# Designing a nanobody against a leotiomyceta protein

The target was a leotiomyceta protein annotated as "Tat pathway signal sequence".

Target sequence: MSPYAGGPSDEVDDAWHTLMSSISVRVTQEELEHNGNHRESVALPVGGGNMVWLGVFHQLHCLKMIRQMNYRDHYFSNQTEKAAKDMEVHINHCIEQLRQAVMCQPDTSFTTFVWTHSDPKPVLDVRRFERKCVDWSYFMEGVSSRVVSFEEVDELVNPYFNSTPKNA

Starting nanobody, numbered sequentially along the chain: QVQLVESGGGLVQAGGSLRLSCVVSGSGVRLSRMGWYRQAPGKQRELVAAITSGGTTKYVDSVKGRFTISKDNAKKTVYLQMNSLKPEDTADYFCNLEDKIYEYLDVWGQGTQVTVSS

Predicted complex (target, then binder):
Amino acid sequence: MSPYAGGPSDEVDDAWHTLMSSISVRVTQEELEHNGNHRESVALPVGGGNMVWLGVFHQLHCLKMIRQMNYRDHYFSNQTEKAAKDMEVHINHCIEQLRQAVMCQPDTSFTTFVWTHSDPKPVLDVRRFERKCVDWSYFMEGVSSRVVSFEEVDELVNPYFNSTPKNA
Amino acid sequence: QVQLVESGGGLVQAGGSLRLSCVVSGSGVRLSRMGWYRQAPGKQRELVAAITSGGTTKYVDSVKGRFTISKDNAKKTVYLQMNSLKPEDTADYFCNLEDKIYEYLDVWGQGTQVTVSS
């Protein structure tokens, strides 16, 4: 039984929260440039480096948001109208990001179908799902020293707003 | 479901003090950015004070030195200590929980009335 599966519960929510705790990581400017991106990202004010999300965590964040939207009366009750509209836009973005990721690395393993005695059409066989995967724990060991905590991210301040009070 | 419940409002004379509390409940909820806002009759809701999950605070100029925002992560509670109250502080006070990066949450309490008589 997957700890990530099911409706709202403390167990499922805690599992997703822990999984997402490594979403923000620290990289150097050299690492950003080395990927040939010549990209910039928000600088971290303490400890050096720049904040990024690794693609796999961006995708997992998108899955988490879509799952929570399936239970929106639980997770997103009492939202303002603006927040609800912003969420809709974000979910549409999440779906497109996942579509792109799936197509970028197409999984050619087979999903198979069976005949049953009770259905005139073929039935998808969901029981036989085997695939070779990266050792997730080993992957996370390689990332763990770079993690920027939720608390650290929450302390970030936009330098354009913090330097001089405007329209106070 | 995430819920915020304010308490501690009431009637107080100018120069007095009140302490507002906001209790956050809900499965898997963490205290991200929390804020106190107020709305006087006929006016727009305005930020009064905010506190980040790491404890950094911000105040509107009109309350600096008089109001203190704080939190207790274990009790999932945020507080607003209001000292040297003025009639101009009279308003409905609302607690807000916001996370625009990870959870896309913007949750509000029902409010608690503060009335400062002169």

Every structure and outcome here reflects a computed prediction of the interface, not a laboratory measurement.

## 1. Y102V + Y104N

Bearing Y102V + Y104N in CDR3, the binder was predicted to bind far less strongly than the starting nanobody, which remained the working design. Y102 had rested against target I23, W53, F150 and V153, and Y104 against target M65, M87 and H90. The variant could not be placed reliably, perhaps because smaller side chains could not cover these largely hydrophobic patches.

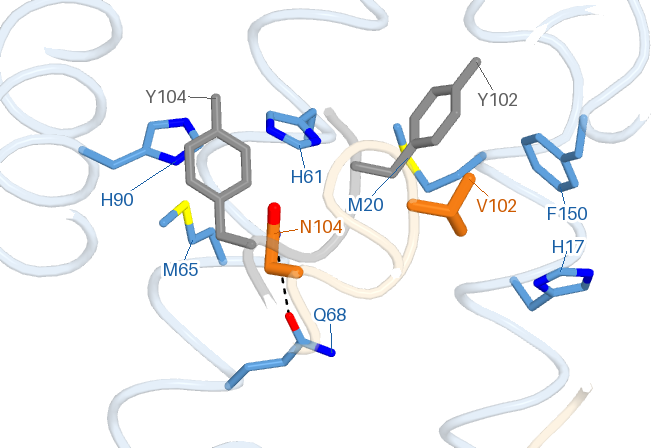
Y102V + Y104N, with old side chains gray, new ones orange, and target residues including M65, H90 and F150 blue. These views use one predicted model apiece and draw its polar contacts as dashes; some don't hold up in repeat predictions, and the text doesn't count them.

## 2. S53G + Y102F

In the S53G + Y102F variant, predicted recognition of the target improved, and this became the working design. F102 kept the tyrosine's hydrophobic contacts without its hydrogen bonds to target S24 and H61, suggesting that the ring mattered most. In CDR2, G53 gave up the serine's hydrogen bonds to target D154. These losses did not explain the gain, and neither mutation was tested alone.

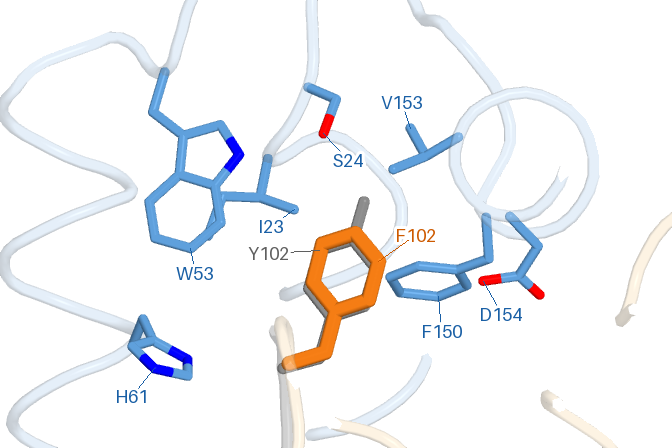
Y102F among target I23, W53, F150 and V153.

## 3. G54S + T56S

Following G54S + T56S in CDR2, the binder was expected to bind less tightly than the working design. S54 still touched target E155, but the hydrogen bonds to it from binder G54, G55 and T56 disappeared. New hydrogen bonds from CDR1 apparently did not compensate.

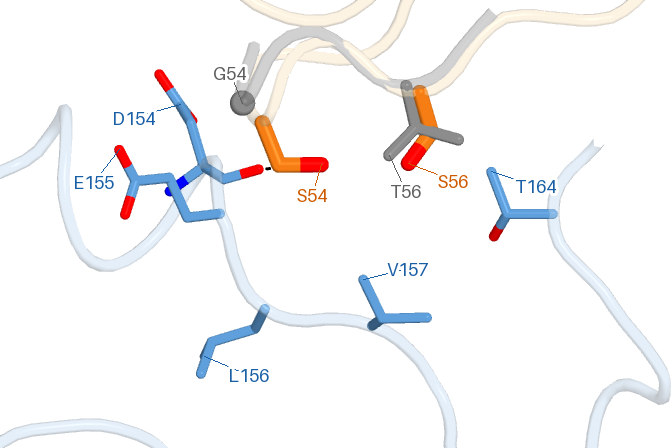
G54S + T56S near target D154 and E155, with the old binder laid onto the new pose.

## 4. E103I

With E103I in CDR3, the binder was predicted to bind far less strongly. E103 had formed a salt bridge with target K64, which isoleucine could not supply, and no dependable binding arrangement emerged. The charge pair was probably an anchor.

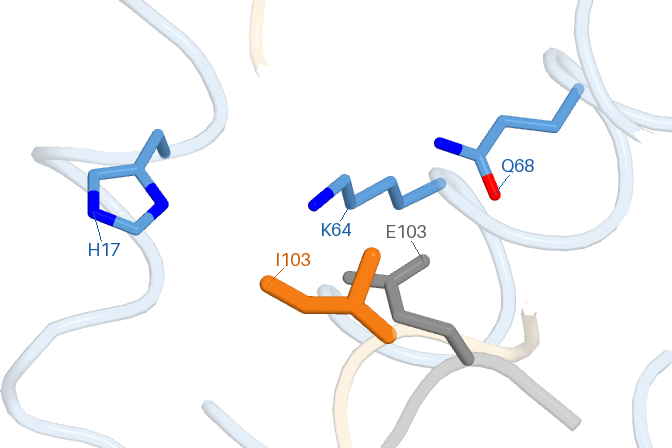
E103I beside target H17, K64 and Q68.

## 5. G53N + G54N

In the G53N + G54N variant, modelled recognition was far poorer than in the working design. G53 had only grazed the target, while the G54 backbone had hydrogen-bonded to target E155. The variant's placement was uncertain; added side chains may have crowded this CDR2 turn or restricted its shape.

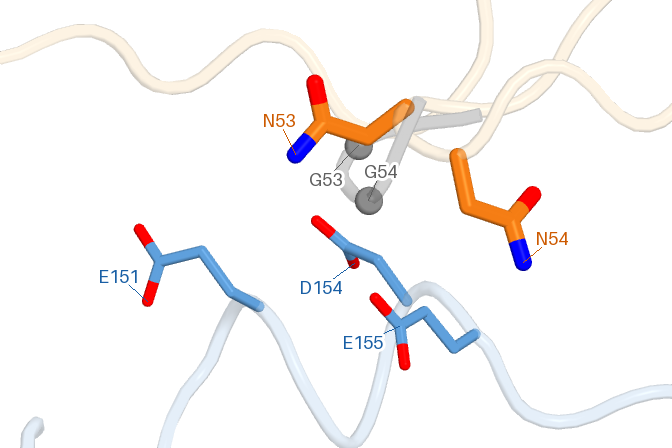
G53N + G54N near target E151, D154 and E155.

## 6. G28I + G53R

Following G28I + G53R, the binder was expected to bind less tightly. I28 in CDR1 found no steady partner where glycine had brushed the target. R53 formed a salt bridge with target D154, but binder R30 lost its own, suggesting that the arginines competed for the same carboxylate.

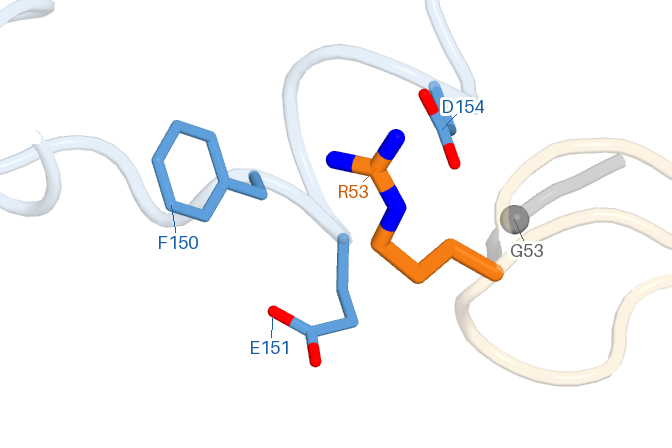
G53R beside target F150, E151 and D154.

## 7. G54S + T56L

Bearing G54S + T56L, the binder was predicted to bind far less strongly. Both original residues had hydrogen-bonded to target E155, and the variant had no trustworthy fit. Design 3 shared G54S and suffered less, so a bulky side chain without a hydroxyl seemed especially unsuitable at position 56.

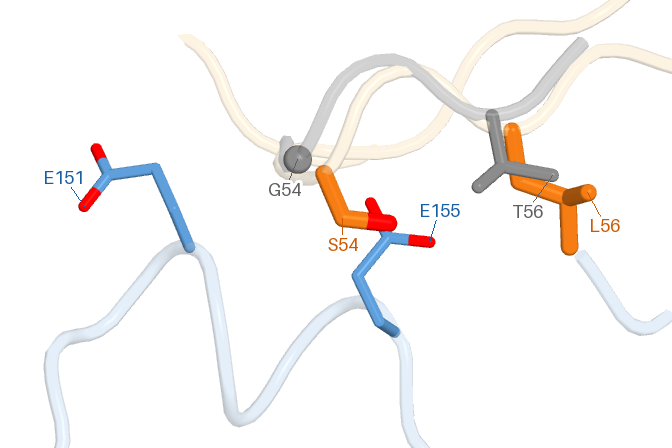
G54S + T56L near target E151 and E155, with the variant laid onto the earlier design's pose.

## 8. T52R

In the T52R variant, predicted recognition improved greatly, and the mutation joined the working design. This CDR2 threonine had hydrogen-bonded to target E155. Arginine instead lay against E155 and hydrogen-bonded to the target backbone at D154, L156, N167 and A168. Its length and multiple donor groups probably let it bridge these separate stretches of chain.

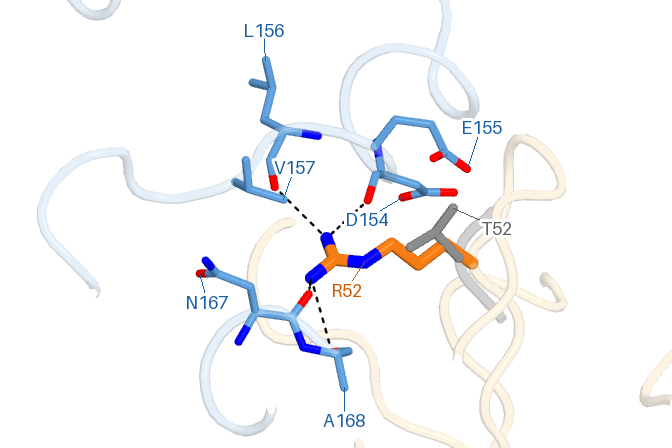
T52R among target D154, E155, L156, N167 and A168.

## 9. R30S + R33D

Following R30S + R33D in CDR1, the binder was expected to bind far less tightly. S30 hydrogen-bonded to target H17 but lacked the arginine's contact with target F150 and salt bridge to D154. R33 had held the backbone of target A168, whereas D33 brought a negative charge close to D154, probably causing repulsion.

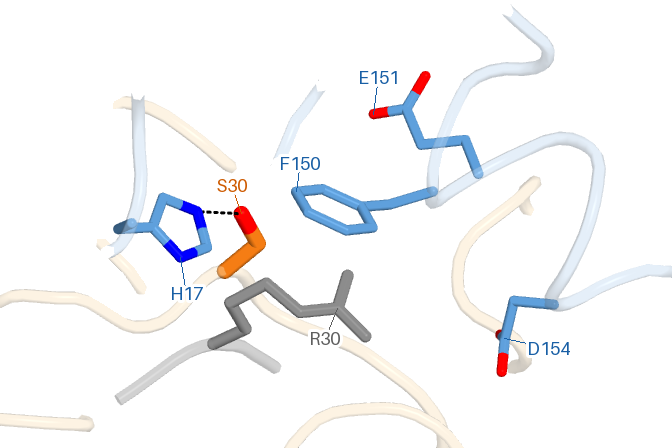
R30S near target H17, F150 and D154.

## 10. G28N + Y104H

With G28N + Y104H, the binder's predicted strength was about unchanged, and neither mutation was kept. N28 gained a hydrogen bond to target D14. H104 occupied the tyrosine's site beside target M87 and hydrogen-bonded to target H61 and H90. Hydrogen bonds lost elsewhere, to target A168 and T80, may have offset these gains.

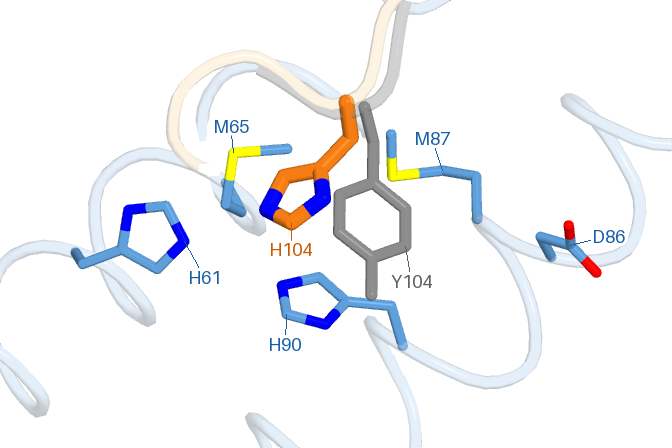
Y104H among target H61, M65, M87 and H90.

## 11. R30S + Y104M

In the R30S + Y104M variant, modelled recognition was poorer. M104 kept contact with target M87 and H90 but lost the backbone hydrogen bond to target Q79, while S30 again lacked the salt bridge to target D154. The setback was milder than in design 9, consistent with R33D having done additional harm there.

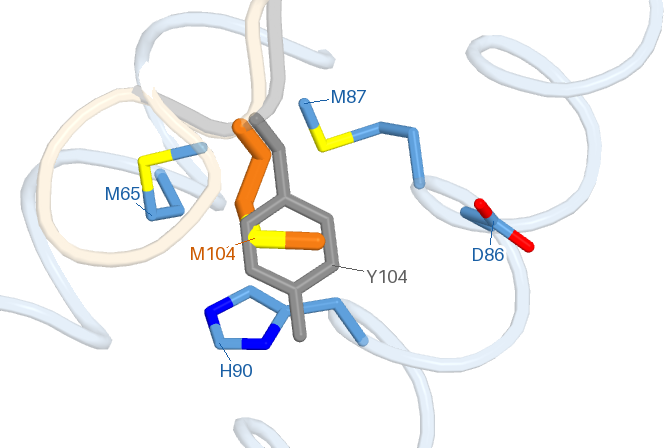
Y104M beside target M65, M87 and H90.

## 12. Y104F

Following Y104F, the binder was expected to bind about as tightly as the working design, which kept its tyrosine. Phenylalanine preserved the contacts with target M87 and H90 and also met H61 and M65. The hydroxyl therefore appeared dispensable.

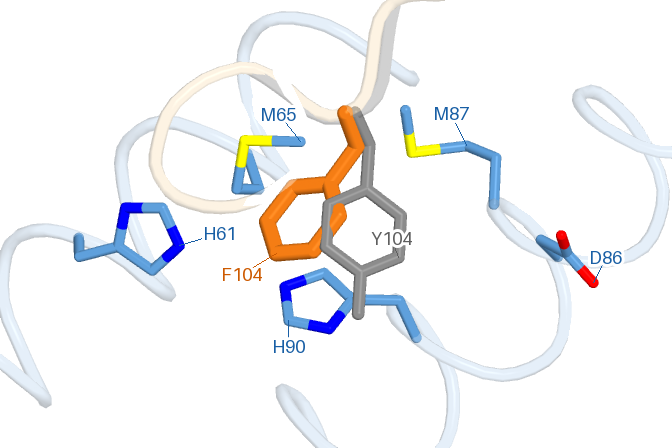
Y104F among target H61, M65, M87 and H90.

## 13. G53K + D106V

Bearing G53K + D106V, the binder was predicted to bind less strongly. K53 reached target F150, E151 and D154, while binder R30 lost its hold on F150 and D154, echoing the apparent competition in design 6. In CDR3, V106 retained the backbone hydrogen bond to target Q79 but not that to T80. Either mutation could have been responsible.

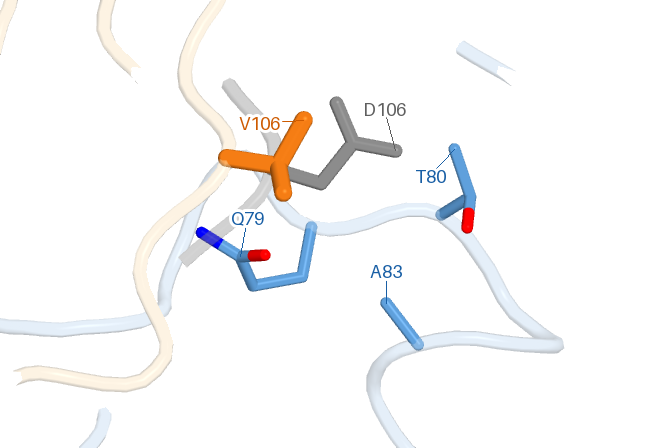
D106V near target Q79, T80 and A83.

## 14. G28R + K58N

In the G28R + K58N variant, predicted recognition improved, and both mutations entered the working design. Where glycine had scarcely reached target D13, R28 lay along that helix, forming a salt bridge with D14 and a hydrogen bond to H17. N58 in CDR2 kept the lysine's contact with target A168 and added T164. The new charge pair was a plausible contributor, although its effect was not isolated.

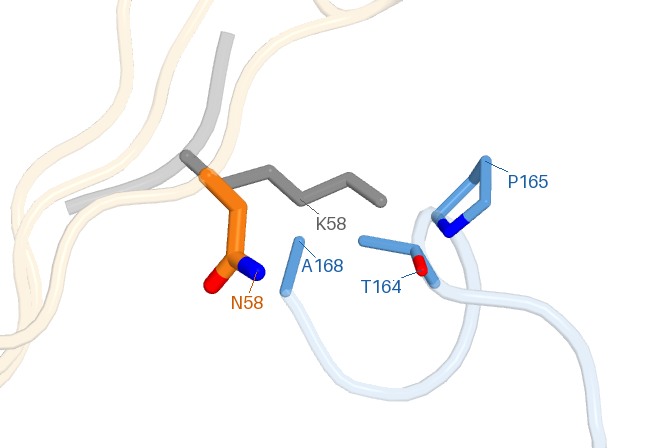
K58N beside target T164, P165 and A168.

## 15. Y104I + L105Q

Following Y104I + L105Q in CDR3, the binder was expected to bind less tightly. I104 still met target M65, M87 and H90 but lost the hydrogen bond to H90, and polar Q105 gave up the leucine's contact with target F76. Since the hydroxyl had seemed dispensable, losing the ring or the leucine was the likelier cause.

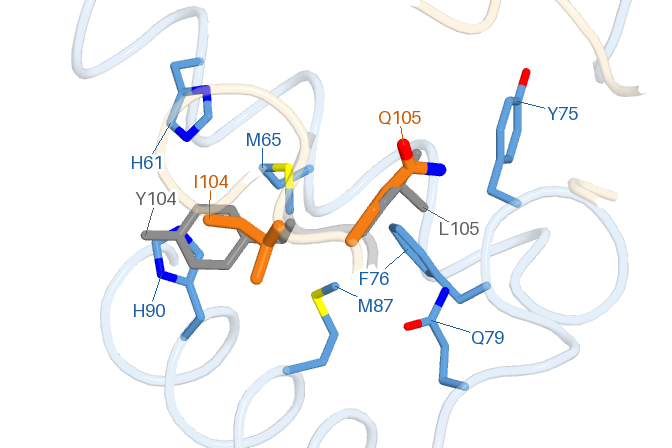
Y104I + L105Q near target M65, F76, M87 and H90.

## 16. I101M

With I101M in CDR3, the binder was predicted to bind with roughly unchanged strength, so isoleucine stayed. Methionine preserved the contact with target W53 and also reached V153. Either hydrophobic side chain seemed adequate against the tryptophan.

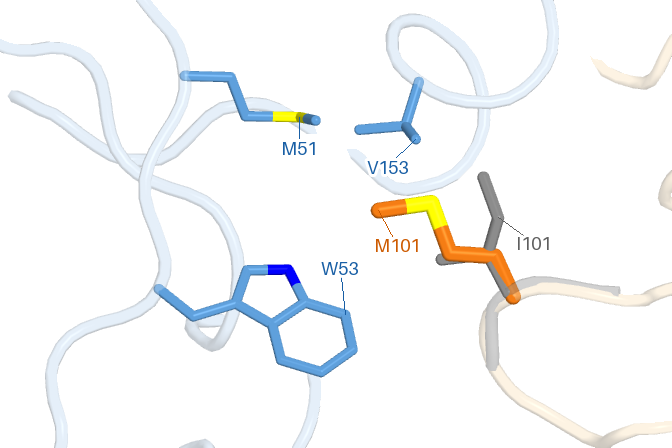
I101M beside target M51, W53 and V153.

## 17. S27F + Y104Q

In the S27F + Y104Q variant, modelled recognition was far poorer. S27 in CDR1 had sat against target H74, and Y104 against target M65, M87 and H90. With no reliable model of this complex, crowding at position 27 and a poor hydrophobic match at 104 both remained possible explanations.

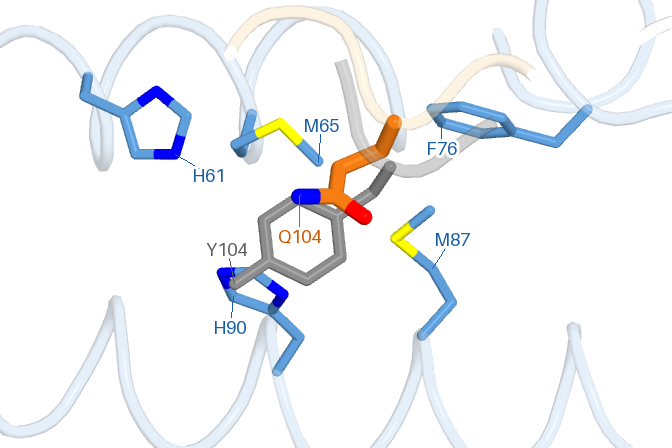
Y104Q among target M65, F76, M87 and H90.

## The final design and what the target wants

The best design carried G28R + T52R + S53G + K58N + Y102F. Its interface was modelled confidently, and it was predicted to bind far better than the starting nanobody.

Final sequence: QVQLVESGGGLVQAGGSLRLSCVVSGSRVRLSRMGWYRQAPGKQRELVAAIRGGGTTNYVDSVKGRFTISKDNAKKTVYLQMNSLKPEDTADYFCNLEDKIFEYLDVWGQGTQVTVSS

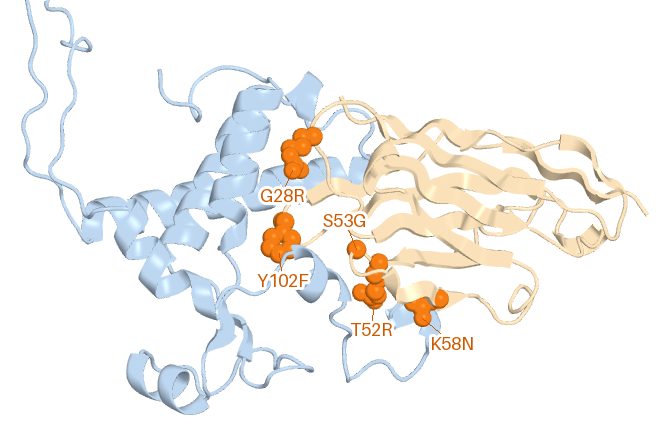
The final complex, with the target pale blue, the binder pale orange, and side chains that differ from the start as orange spheres.

In CDR3, the predictions favored aromatic rings at 102, against target I23, W53, F150 and V153, and at 104, against target M65, M87 and H90. Neither ring appeared to need a hydroxyl. They also favored glutamate at 103 opposite target K64, with hydrophobic residues at 101 and 105 facing target W53 and F76.

In CDR1 and CDR2, they favored well-placed arginines. The clearest case was R52, reaching the target backbone around D154 and N167. Evidence from paired mutations also supported R28 near target D14, R30 near target D154 and R33 near target A168. Beside target E155, the preferred turn had glycines at 53 and 54 and threonine at 56.

The predictions argued against removing the charge at 103 and against leucine at 56. They also disfavored designs with long basic side chains at 53, an acid at 33, serine at 30, or nonaromatic residues at 102 or 104, although each of these was tested only alongside another mutation.